Nanobody design against a Mesorhizobium Rap1a domain protein

The target is a Rap1a immunity protein domain-containing protein from Mesorhizobium, and the sequence used may be just one domain of it.

Target sequence: MKSFLISLLISTSFATGVHADTDMGRIKFTVAMLADVPILGDTCSVPAEKKAAASAMLYGIIEVHPDFAYIIDEVQAERLARPLTQKQETTYCPVLIRFLDSVLH

Starting nanobody (VHH): QVQLQESGGGLVQAGGSLRLSCAASGITLSINSVAWYRQTPGKQRERIAIILPGGLTSYVDSVKGRFTISRDDAKNTMYLQMNSLIPEDTAVYYCNLLEVEGLRYEKFWGRGTQVTVSS

Predicted starting complex, target first:
């Protein structure tokens, strides 16, 4: 359900050019999820082609919304300052993988 | 060696249509973000359309509803269908690919193709 909802939110916000505050919040959330891939992709065993496509999608979104680039920095700083524990990885990695499958196919 | 080759530009009457193509070699379009830019003299290049991995697209307001970006993965070729052309669409059109490697990215550009819309 989360993957379907996230994919729907990304499609709507990106396609319409984001005309409402909730739509902007949705694209910011998507940027935050994609920003985890350079940090957690190997930890979560994300295949190399999906890592490359996820990063390409991230920076493609930033080309459209350059004012969201700060989210990349914030996510990366948070993950470096407070790395996930093994228990947190077990919970989070399936979520990240399902998200990537939903948005990249 | 990455190469992008645009084709399909030319002279067209206002209200007319053109289809631009961008053939890529040395890189796979489907797993990269690819875009069309245009440039008029004295101005910076403007991104007018982009297609992301996964197929999502975005357009600037001035071309929404008239232009359609698409990609044929089997041919490794990107397209721009331009309908209802107006003189303000006159520009050099560039194919662009954003390649990302780790935390670094690089933009590759075609040589450009001229589109001229007469009134």
């Amino acid at each position: 359900m989360k993957s379907f909802l996230i994919s729907l939110l990304i499609s709507t916000s990106f396609a319409t050019g984001v005309h409402a505050d909730t739509d902007m919040g949705r694209i910011k959330f998507t940027v935050a999820m994609l920003a985890d891939v350079p940090i957690l992709g190997d930890t979560c065993s994300v295949p190399a082609e999906k890592k490359a496509a996820a990063s390409a999608m991230l920076y493609g979104i930033i080309e459209v919304h350059p004012d969201f680039a700060y989210i990349i920095d914030e996510v990366q700083a948070e993950r470096l300052a407070r790395p996930l524990t093994q228990k947190q990885e077990t919970t989070y990695c399936p979520v990240l993988i399902r998200f990537l499958d939903s948005v990249l196919h | 060696q990455v190469q992008l080759q645009e084709s399909g530009g030319g002279l067209v009457q206002a209200g007319g249509s053109l289809r631009l193509s961008c053939a890529a070699s040395g890189i796979t379009l489907s797993i990269n973000s690819v875009a069309w830019y245009r440039q008029t003299p004295g101005k910076q290049r403007e991104r007018i359309a982009i297609i992301l991995p996964g197929g999502l697209t975005s357009y600037v307001d001035s071309v929404k509803g008239r232009f359609t970006i698409s990609r044929d993965d089997a041919k490794n070729t990107m397209y721009l269908q331009m309908n209802s052309l107006i003189p303000e669409d006159t520009a050099v059109y560039y194919c662009n690919l954003l390649e990302v490697e780790g935390l670094r990215y690089e933009k590759f550009w075609g040589r450009g193709t001229q589109v001229t819309v007469s009134s």

The site is mostly helical and centres on target residues Ala53 to Val64, where small and nonpolar side chains lie alongside aromatic Tyr59 and acidic Glu63. The nanobody meets it with its three CDR loops and part of its framework. Numbering runs sequentially along each chain and follows no antibody scheme.

Nothing here is measured: all structures and effects on binding are computed predictions. Each variant is made from, and compared with, the best design so far, called the parent sequence.

1. Problem: What does I50V do in the binder's CDR2? Solution: The modelled interface deteriorates sharply. Ile50 rests against target Gly60, whereas the valine variant has no reliable pose. Glycine offers no side chain, so the binder may need isoleucine's extra carbon to reach the helix.

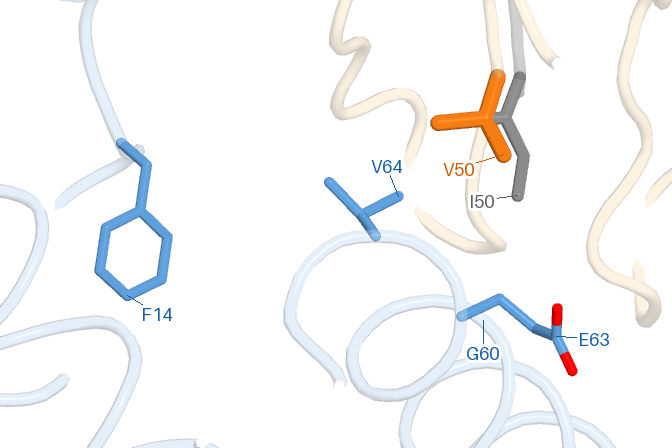
Close-up of I50V, with the old side chain gray, the new one orange, and target Phe14, Gly60, Glu63 and Val64 blue. Only one of the repeated predictions is pictured each time, with dashes for its possible hydrogen bonds; the text counts only contacts that most of the models share.

2. Problem: How does S33D, in CDR1, fare? Solution: It is predicted to diminish binding greatly. Binder Ser33 hydrogen-bonds to the backbone of target Ala56, and with aspartate the complex cannot be placed with confidence. A carboxylate cannot donate a hydrogen bond as a hydroxyl can, and its charge is probably costly to bury.

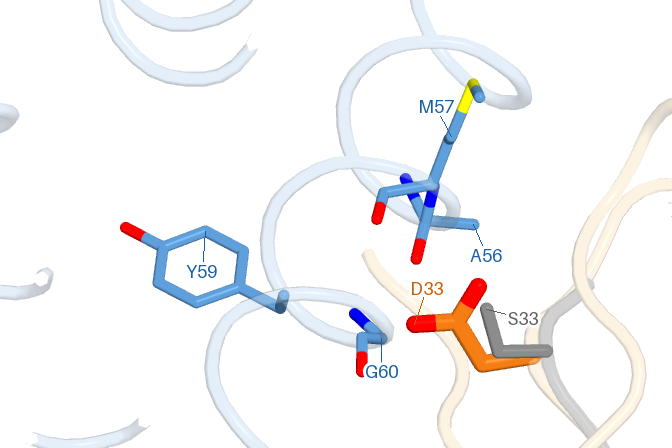
S33D laid onto the parent's pose, beside target Ala56, Met57, Tyr59 and Gly60.

3. Problem: What follows when P53W puts tryptophan into CDR2? Solution: Predicted binding falls steeply. Binder Pro53 nestles against target Ala53, Ala56 and Met57, while the variant finds no convincing docking. The indole is probably too large for so close an approach.

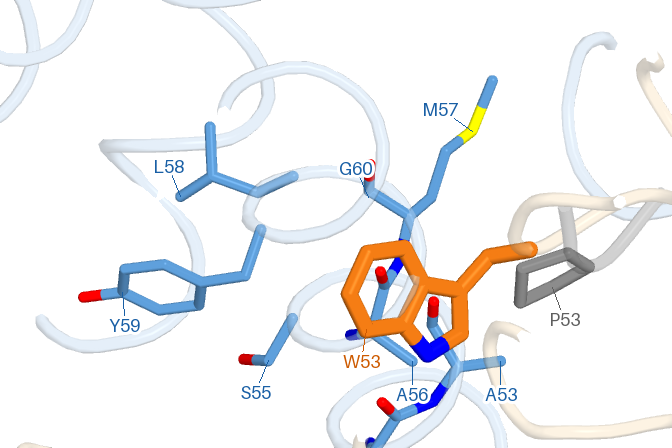
P53W superimposed on the parent's pose, near target Ala53, Ala56 and Met57.

4. Problem: What about alanine at that position, P53A? Solution: The modelled interface again deteriorates severely. Proline's fit against target Ala53, Ala56 and Met57 gives way to an uncertain pose. Being small is evidently not enough, and the ring's shape or its restraint on the loop may matter.

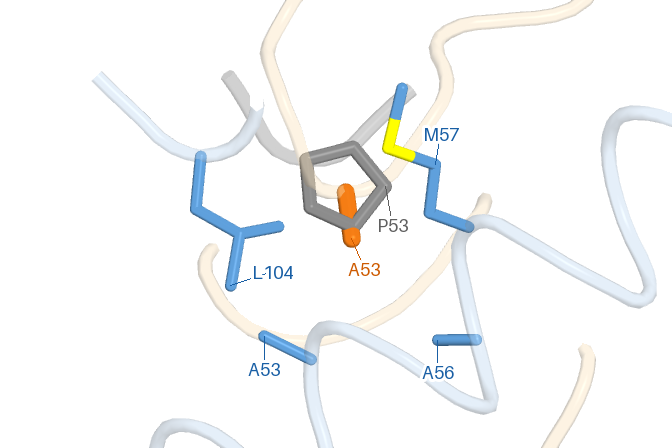
P53A with target Ala53, Ala56, Met57 and Leu104.

5. Problem: How does CDR3 respond to G102H? Solution: The substitution is predicted to diminish binding. Binder Gly102 only grazes target Ser55, and histidine makes no lasting contact. The loop may lose glycine's backbone freedom and gain nothing in return.

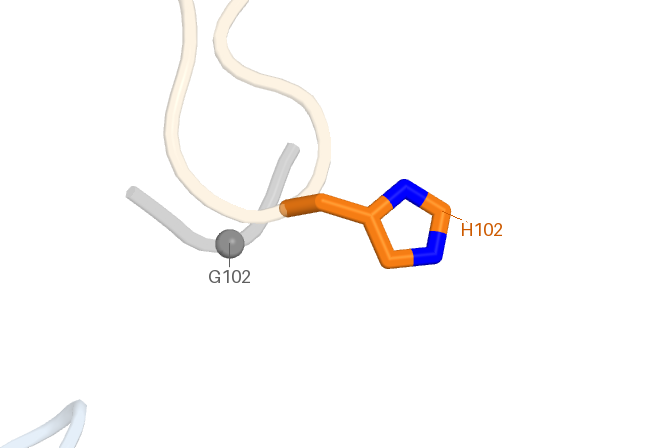
G102H, with no target residue near enough to draw.

6. Problem: What is the effect of S58N in CDR2? Solution: The modelled interface improves, and this variant becomes the parent sequence. Binder residue 58 lies against target Val64 both before and after. The larger amide may cover the valine more fully, though no new partner accounts for the gain.

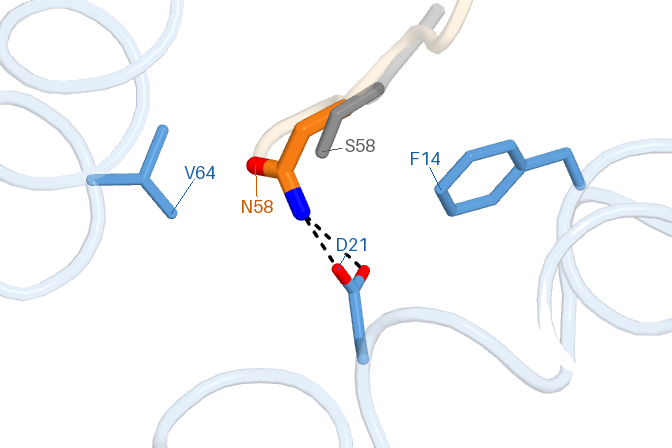
S58N with target Phe14, Asp21 and Val64.

7. Problem: With Asn58 in the binder, what does G102W do? Solution: Predicted binding diminishes greatly. Gly102 has no persistent contact in this parent, and tryptophan merely brushes target Pro38. Together with the histidine result, this suggests that the loop needs flexibility or little bulk here.

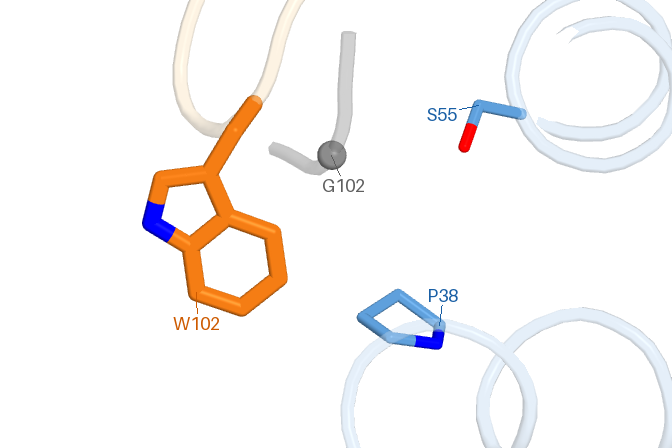
G102W with target Pro38 and Ser55.

8. Problem: How does P53A behave in the parent sequence carrying S58N? Solution: The modelled interface deteriorates heavily. This time the binder's alanine touches target Ala53, Ala56 and Met57, just as proline does. Since the partners are the same, proline's advantage probably lies in a snugger fit or a stiffer CDR2.

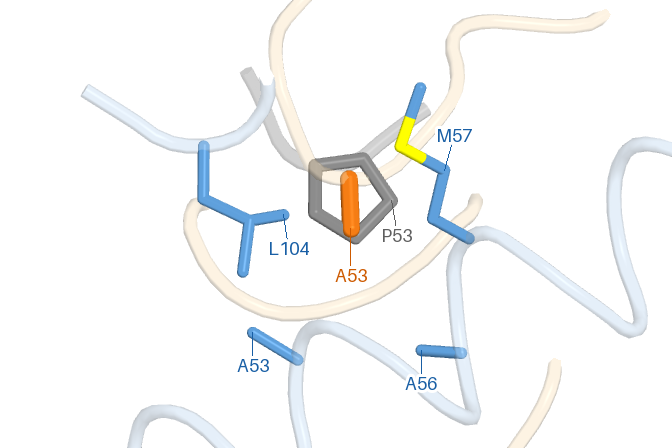
P53A in the Asn58 binder, with target Ala53, Ala56, Met57 and Leu104.

9. Problem: What comes of V100F in CDR3? Solution: A large drop in binding is predicted. Phenylalanine keeps valine's contacts with target Ser55 and Tyr59, but binder Leu98 loses its contact with Tyr59. The ring may crowd the side chains gathered around that tyrosine.

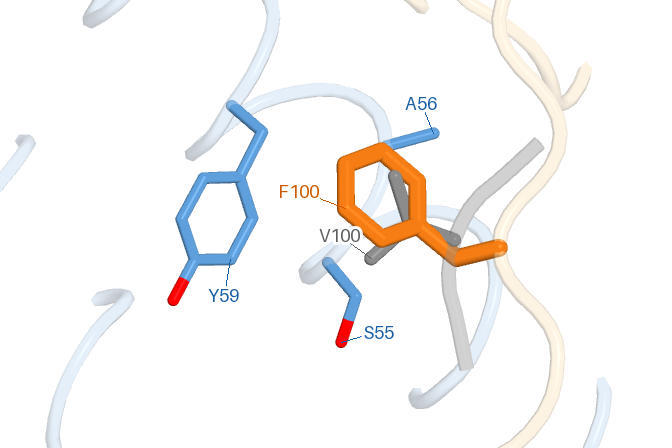
V100F with target Ser55, Ala56 and Tyr59.

10. Problem: What happens when L103A shortens a CDR3 side chain? Solution: The modelled interface is essentially unchanged, and the parent sequence stays. Neither leucine nor alanine holds a steady contact with the target, which may explain why the trimming matters so little at this stage.

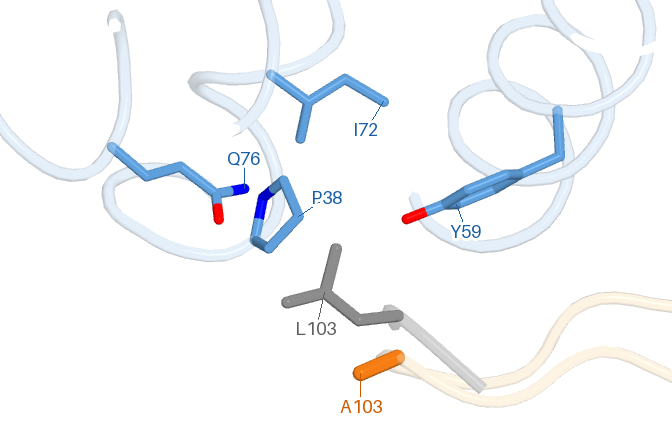
L103A with target Pro38, Tyr59, Ile72 and Gln76.

11. Problem: How does L52I, an exchange of isomers in CDR2, turn out? Solution: It is predicted to diminish binding sharply. Both side chains meet target Met57, Gly60 and Ile61, but their neighbours shift. Binder Ile50 trades target Gly60 for Glu63, binder Pro53 loses target Ala53, and binder Leu56 picks up target Met57. Branching closer to the backbone may unsettle how the loop sits on the helix.

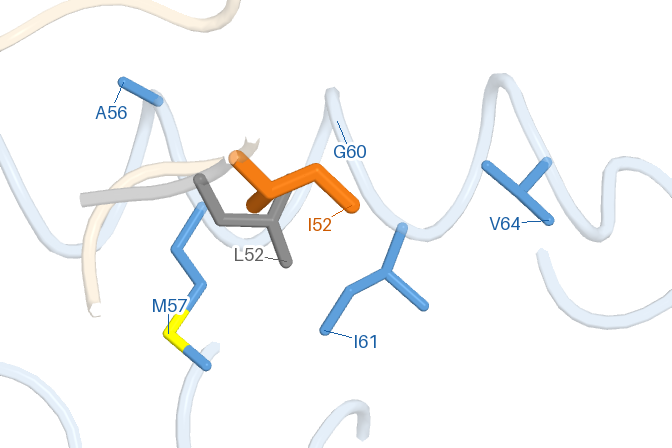
L52I with target Met57, Gly60 and Ile61.

12. Problem: What does P53D do to the design? Solution: The modelled interface deteriorates drastically. No dependable pose remains to replace proline's contacts with target Ala53, Ala56 and Met57. Like tryptophan and alanine, aspartate removes the proline ring, and its charge probably suits this nonpolar patch poorly.

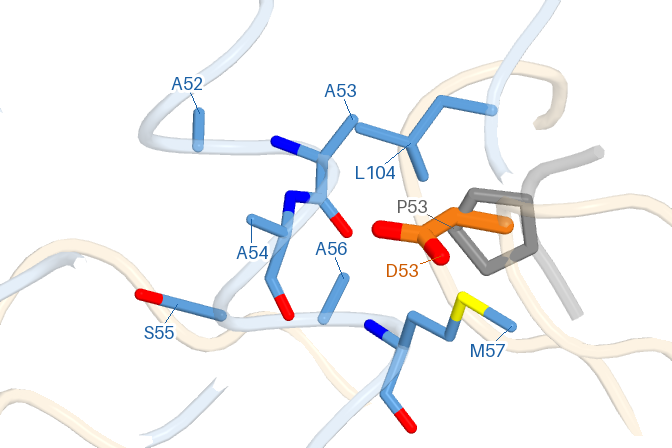
P53D laid onto the parent's pose, near target Ala53, Ala56, Met57 and Leu104.

13. Problem: And L52R, one position earlier in CDR2? Solution: Predicted binding is far weaker. Binder Leu52 covers target Met57, Gly60 and Ile61, but with arginine the docking becomes uncertain. A long, charged side chain is likely hard to house on this hydrophobic surface.

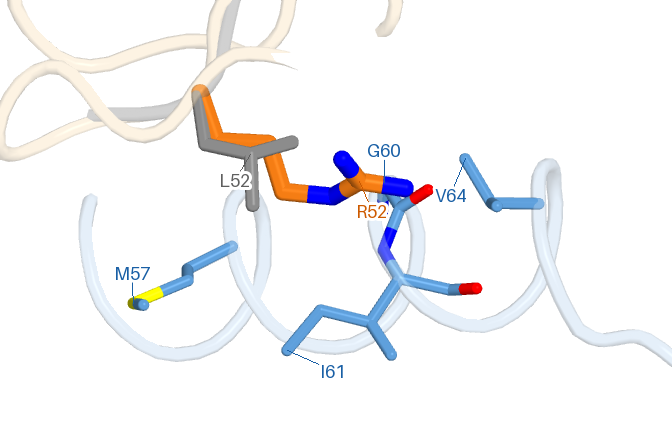
L52R superimposed on the parent's pose, beside target Met57, Gly60, Ile61 and Val64.

14. Problem: What is the result of L98I in CDR3? Solution: The modelled interface deteriorates. Binder Leu98 leans on target Tyr59, while isoleucine contacts target Glu63 instead. The aromatic ring is plausibly the more useful partner for an aliphatic side chain.

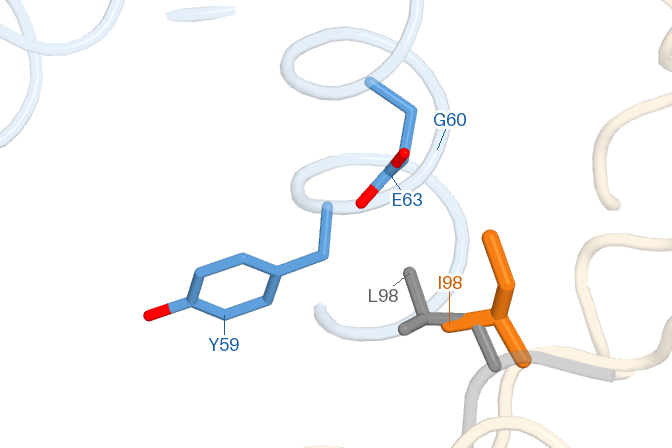
L98I with target Tyr59, Gly60 and Glu63.

15. Problem: How does an aromatic ring fare there, in L98F? Solution: This too is predicted to diminish binding. Phenylalanine also swaps target Tyr59 for Glu63, and a new contact between binder Leu103 and target Pro38 does not make up the difference. Both substitutions suggest that leucine's shape keeps this position on the tyrosine.

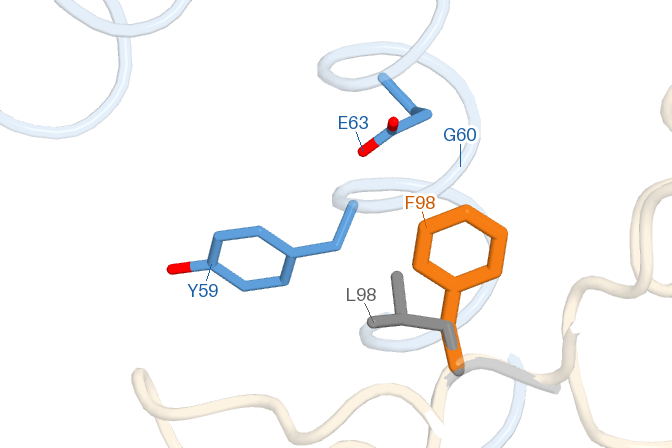
L98F with target Tyr59, Gly60 and Glu63.

16. Problem: What does N32S change in CDR1? Solution: It is predicted to boost binding, and it joins S58N in the parent sequence. Asparagine and serine both make only glancing contact with target Ala56, so the contacts do not explain the gain.

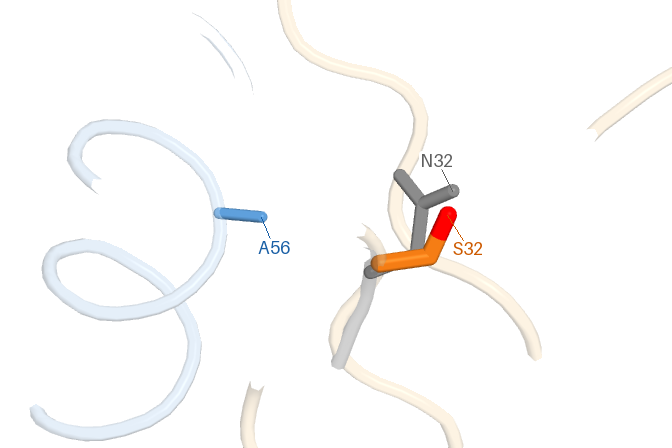
N32S with target Ala56.

17. Problem: What follows from G54K in CDR2? Solution: The modelled interface deteriorates greatly. Binder Gly54 skims target Val103, Leu104 and His105. Lysine lies against the last two and hydrogen-bonds to the Leu104 backbone, but binder Leu52 loses target Met57. The added contacts at the edge may come at the expense of central packing or of a turn that needs glycine.

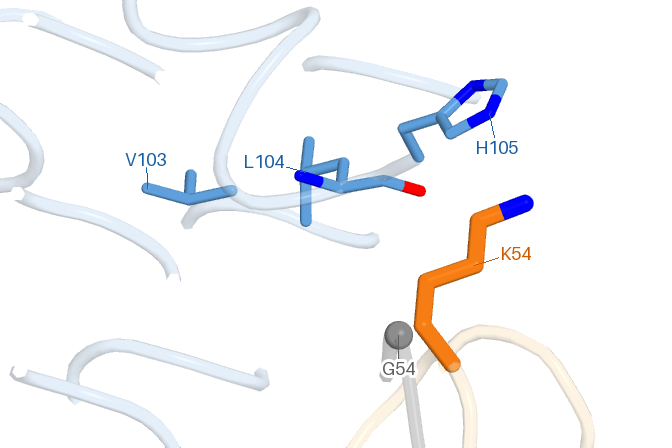
G54K with target Val103, Leu104 and His105.

18. Problem: How does L56E, also in CDR2, compare? Solution: Predicted binding stays about level, and the substitution is not kept. Leucine's contacts with target Ser11 and Phe14 give way to a salt bridge with target Arg26, while binder Leu98 gains target Glu63. The ion pair may roughly repay the lost packing.

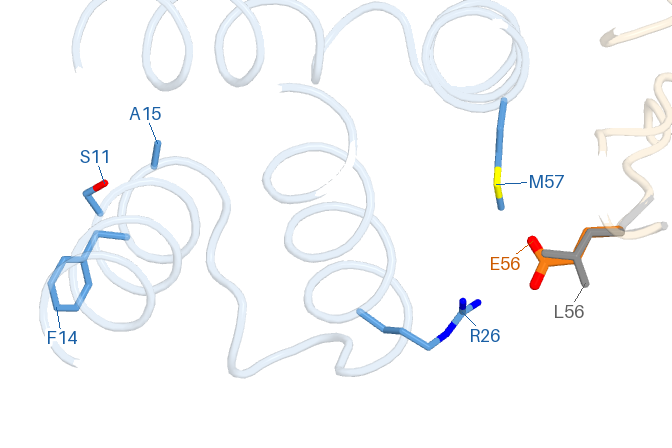
L56E with target Ser11, Phe14 and Arg26.

19. Problem: What is the effect of E99L in CDR3? Solution: The modelled interface improves, and the substitution is carried forward. Neither residue at binder position 99 engages the target steadily. However, binder Leu98 and Tyr105 now press against target Glu63, and Tyr105 also hydrogen-bonds to it. The benefit seems indirect: removing a negative charge may let CDR3 settle closer to that glutamate.

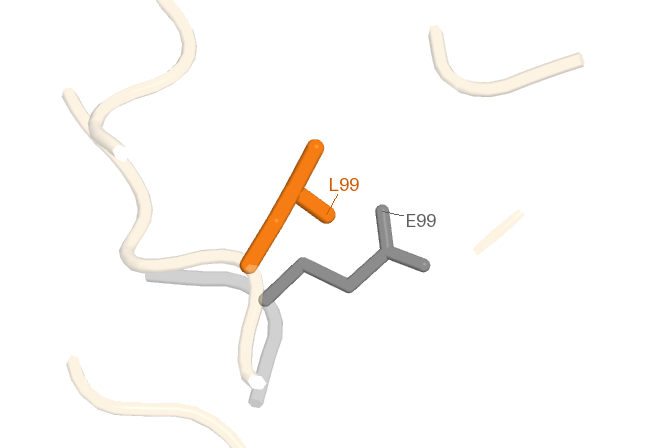
E99L, with no target residue close enough to be shown.

The best design overall is N32S + S58N + E99L. Its interface is modelled with confidence, and it is predicted to bind far better than the starting nanobody.

Final sequence: QVQLQESGGGLVQAGGSLRLSCAASGITLSISSVAWYRQTPGKQRERIAIILPGGLTNYVDSVKGRFTISRDDAKNTMYLQMNSLIPEDTAVYYCNLLLVEGLRYEKFWGRGTQVTVSS

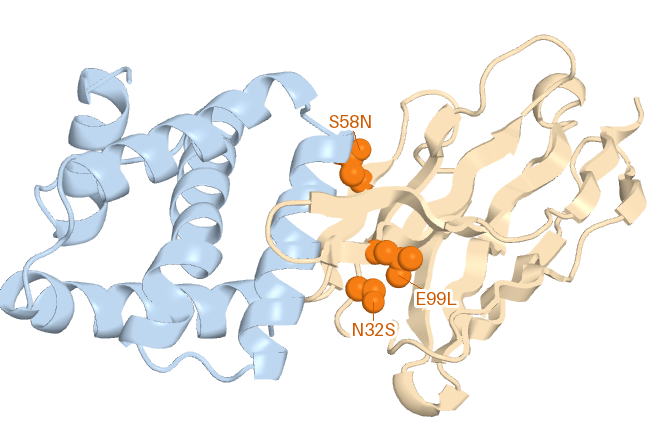
The whole final complex, with the target pale blue, the binder pale orange and the side chains that differ from the start as orange spheres.

Against this target, the predictions favor closely fitted nonpolar side chains along the helix. In CDR2, that means Ile50 over target Gly60, Leu52 over target Met57 and Gly60, and Pro53 against target Ala53, Ala56 and Met57. In CDR3, aliphatic Leu98 and Val100 join aromatic Tyr105 around target Tyr59. The final model also sets binder Ile31 against target Glu49 and Ala53, while binder Leu103 touches target Pro38 and hydrogen-bonds through its backbone to target Tyr59.

Polar contacts converge on target Glu63, which takes hydrogen bonds from binder Tyr37 and Tyr105, a salt bridge from Lys107, and a hydrogen bond to its backbone from Arg47. No variant tests those residues directly. Elsewhere in the binder, the predictions favor Ser33 bonded to the backbone of target Ala56, Asn58 beside target Val64, and Ser32 and Leu99 despite their scant direct contact.

They disfavor charge at binder positions 33, 52 and 53, every tested replacement of Pro53, and large side chains in place of Gly54, Val100 or Gly102. Even conservative changes to Ile50, Leu52 or Leu98 diminish predicted binding, so the models favor preserving this central fit over adding contacts at the rim.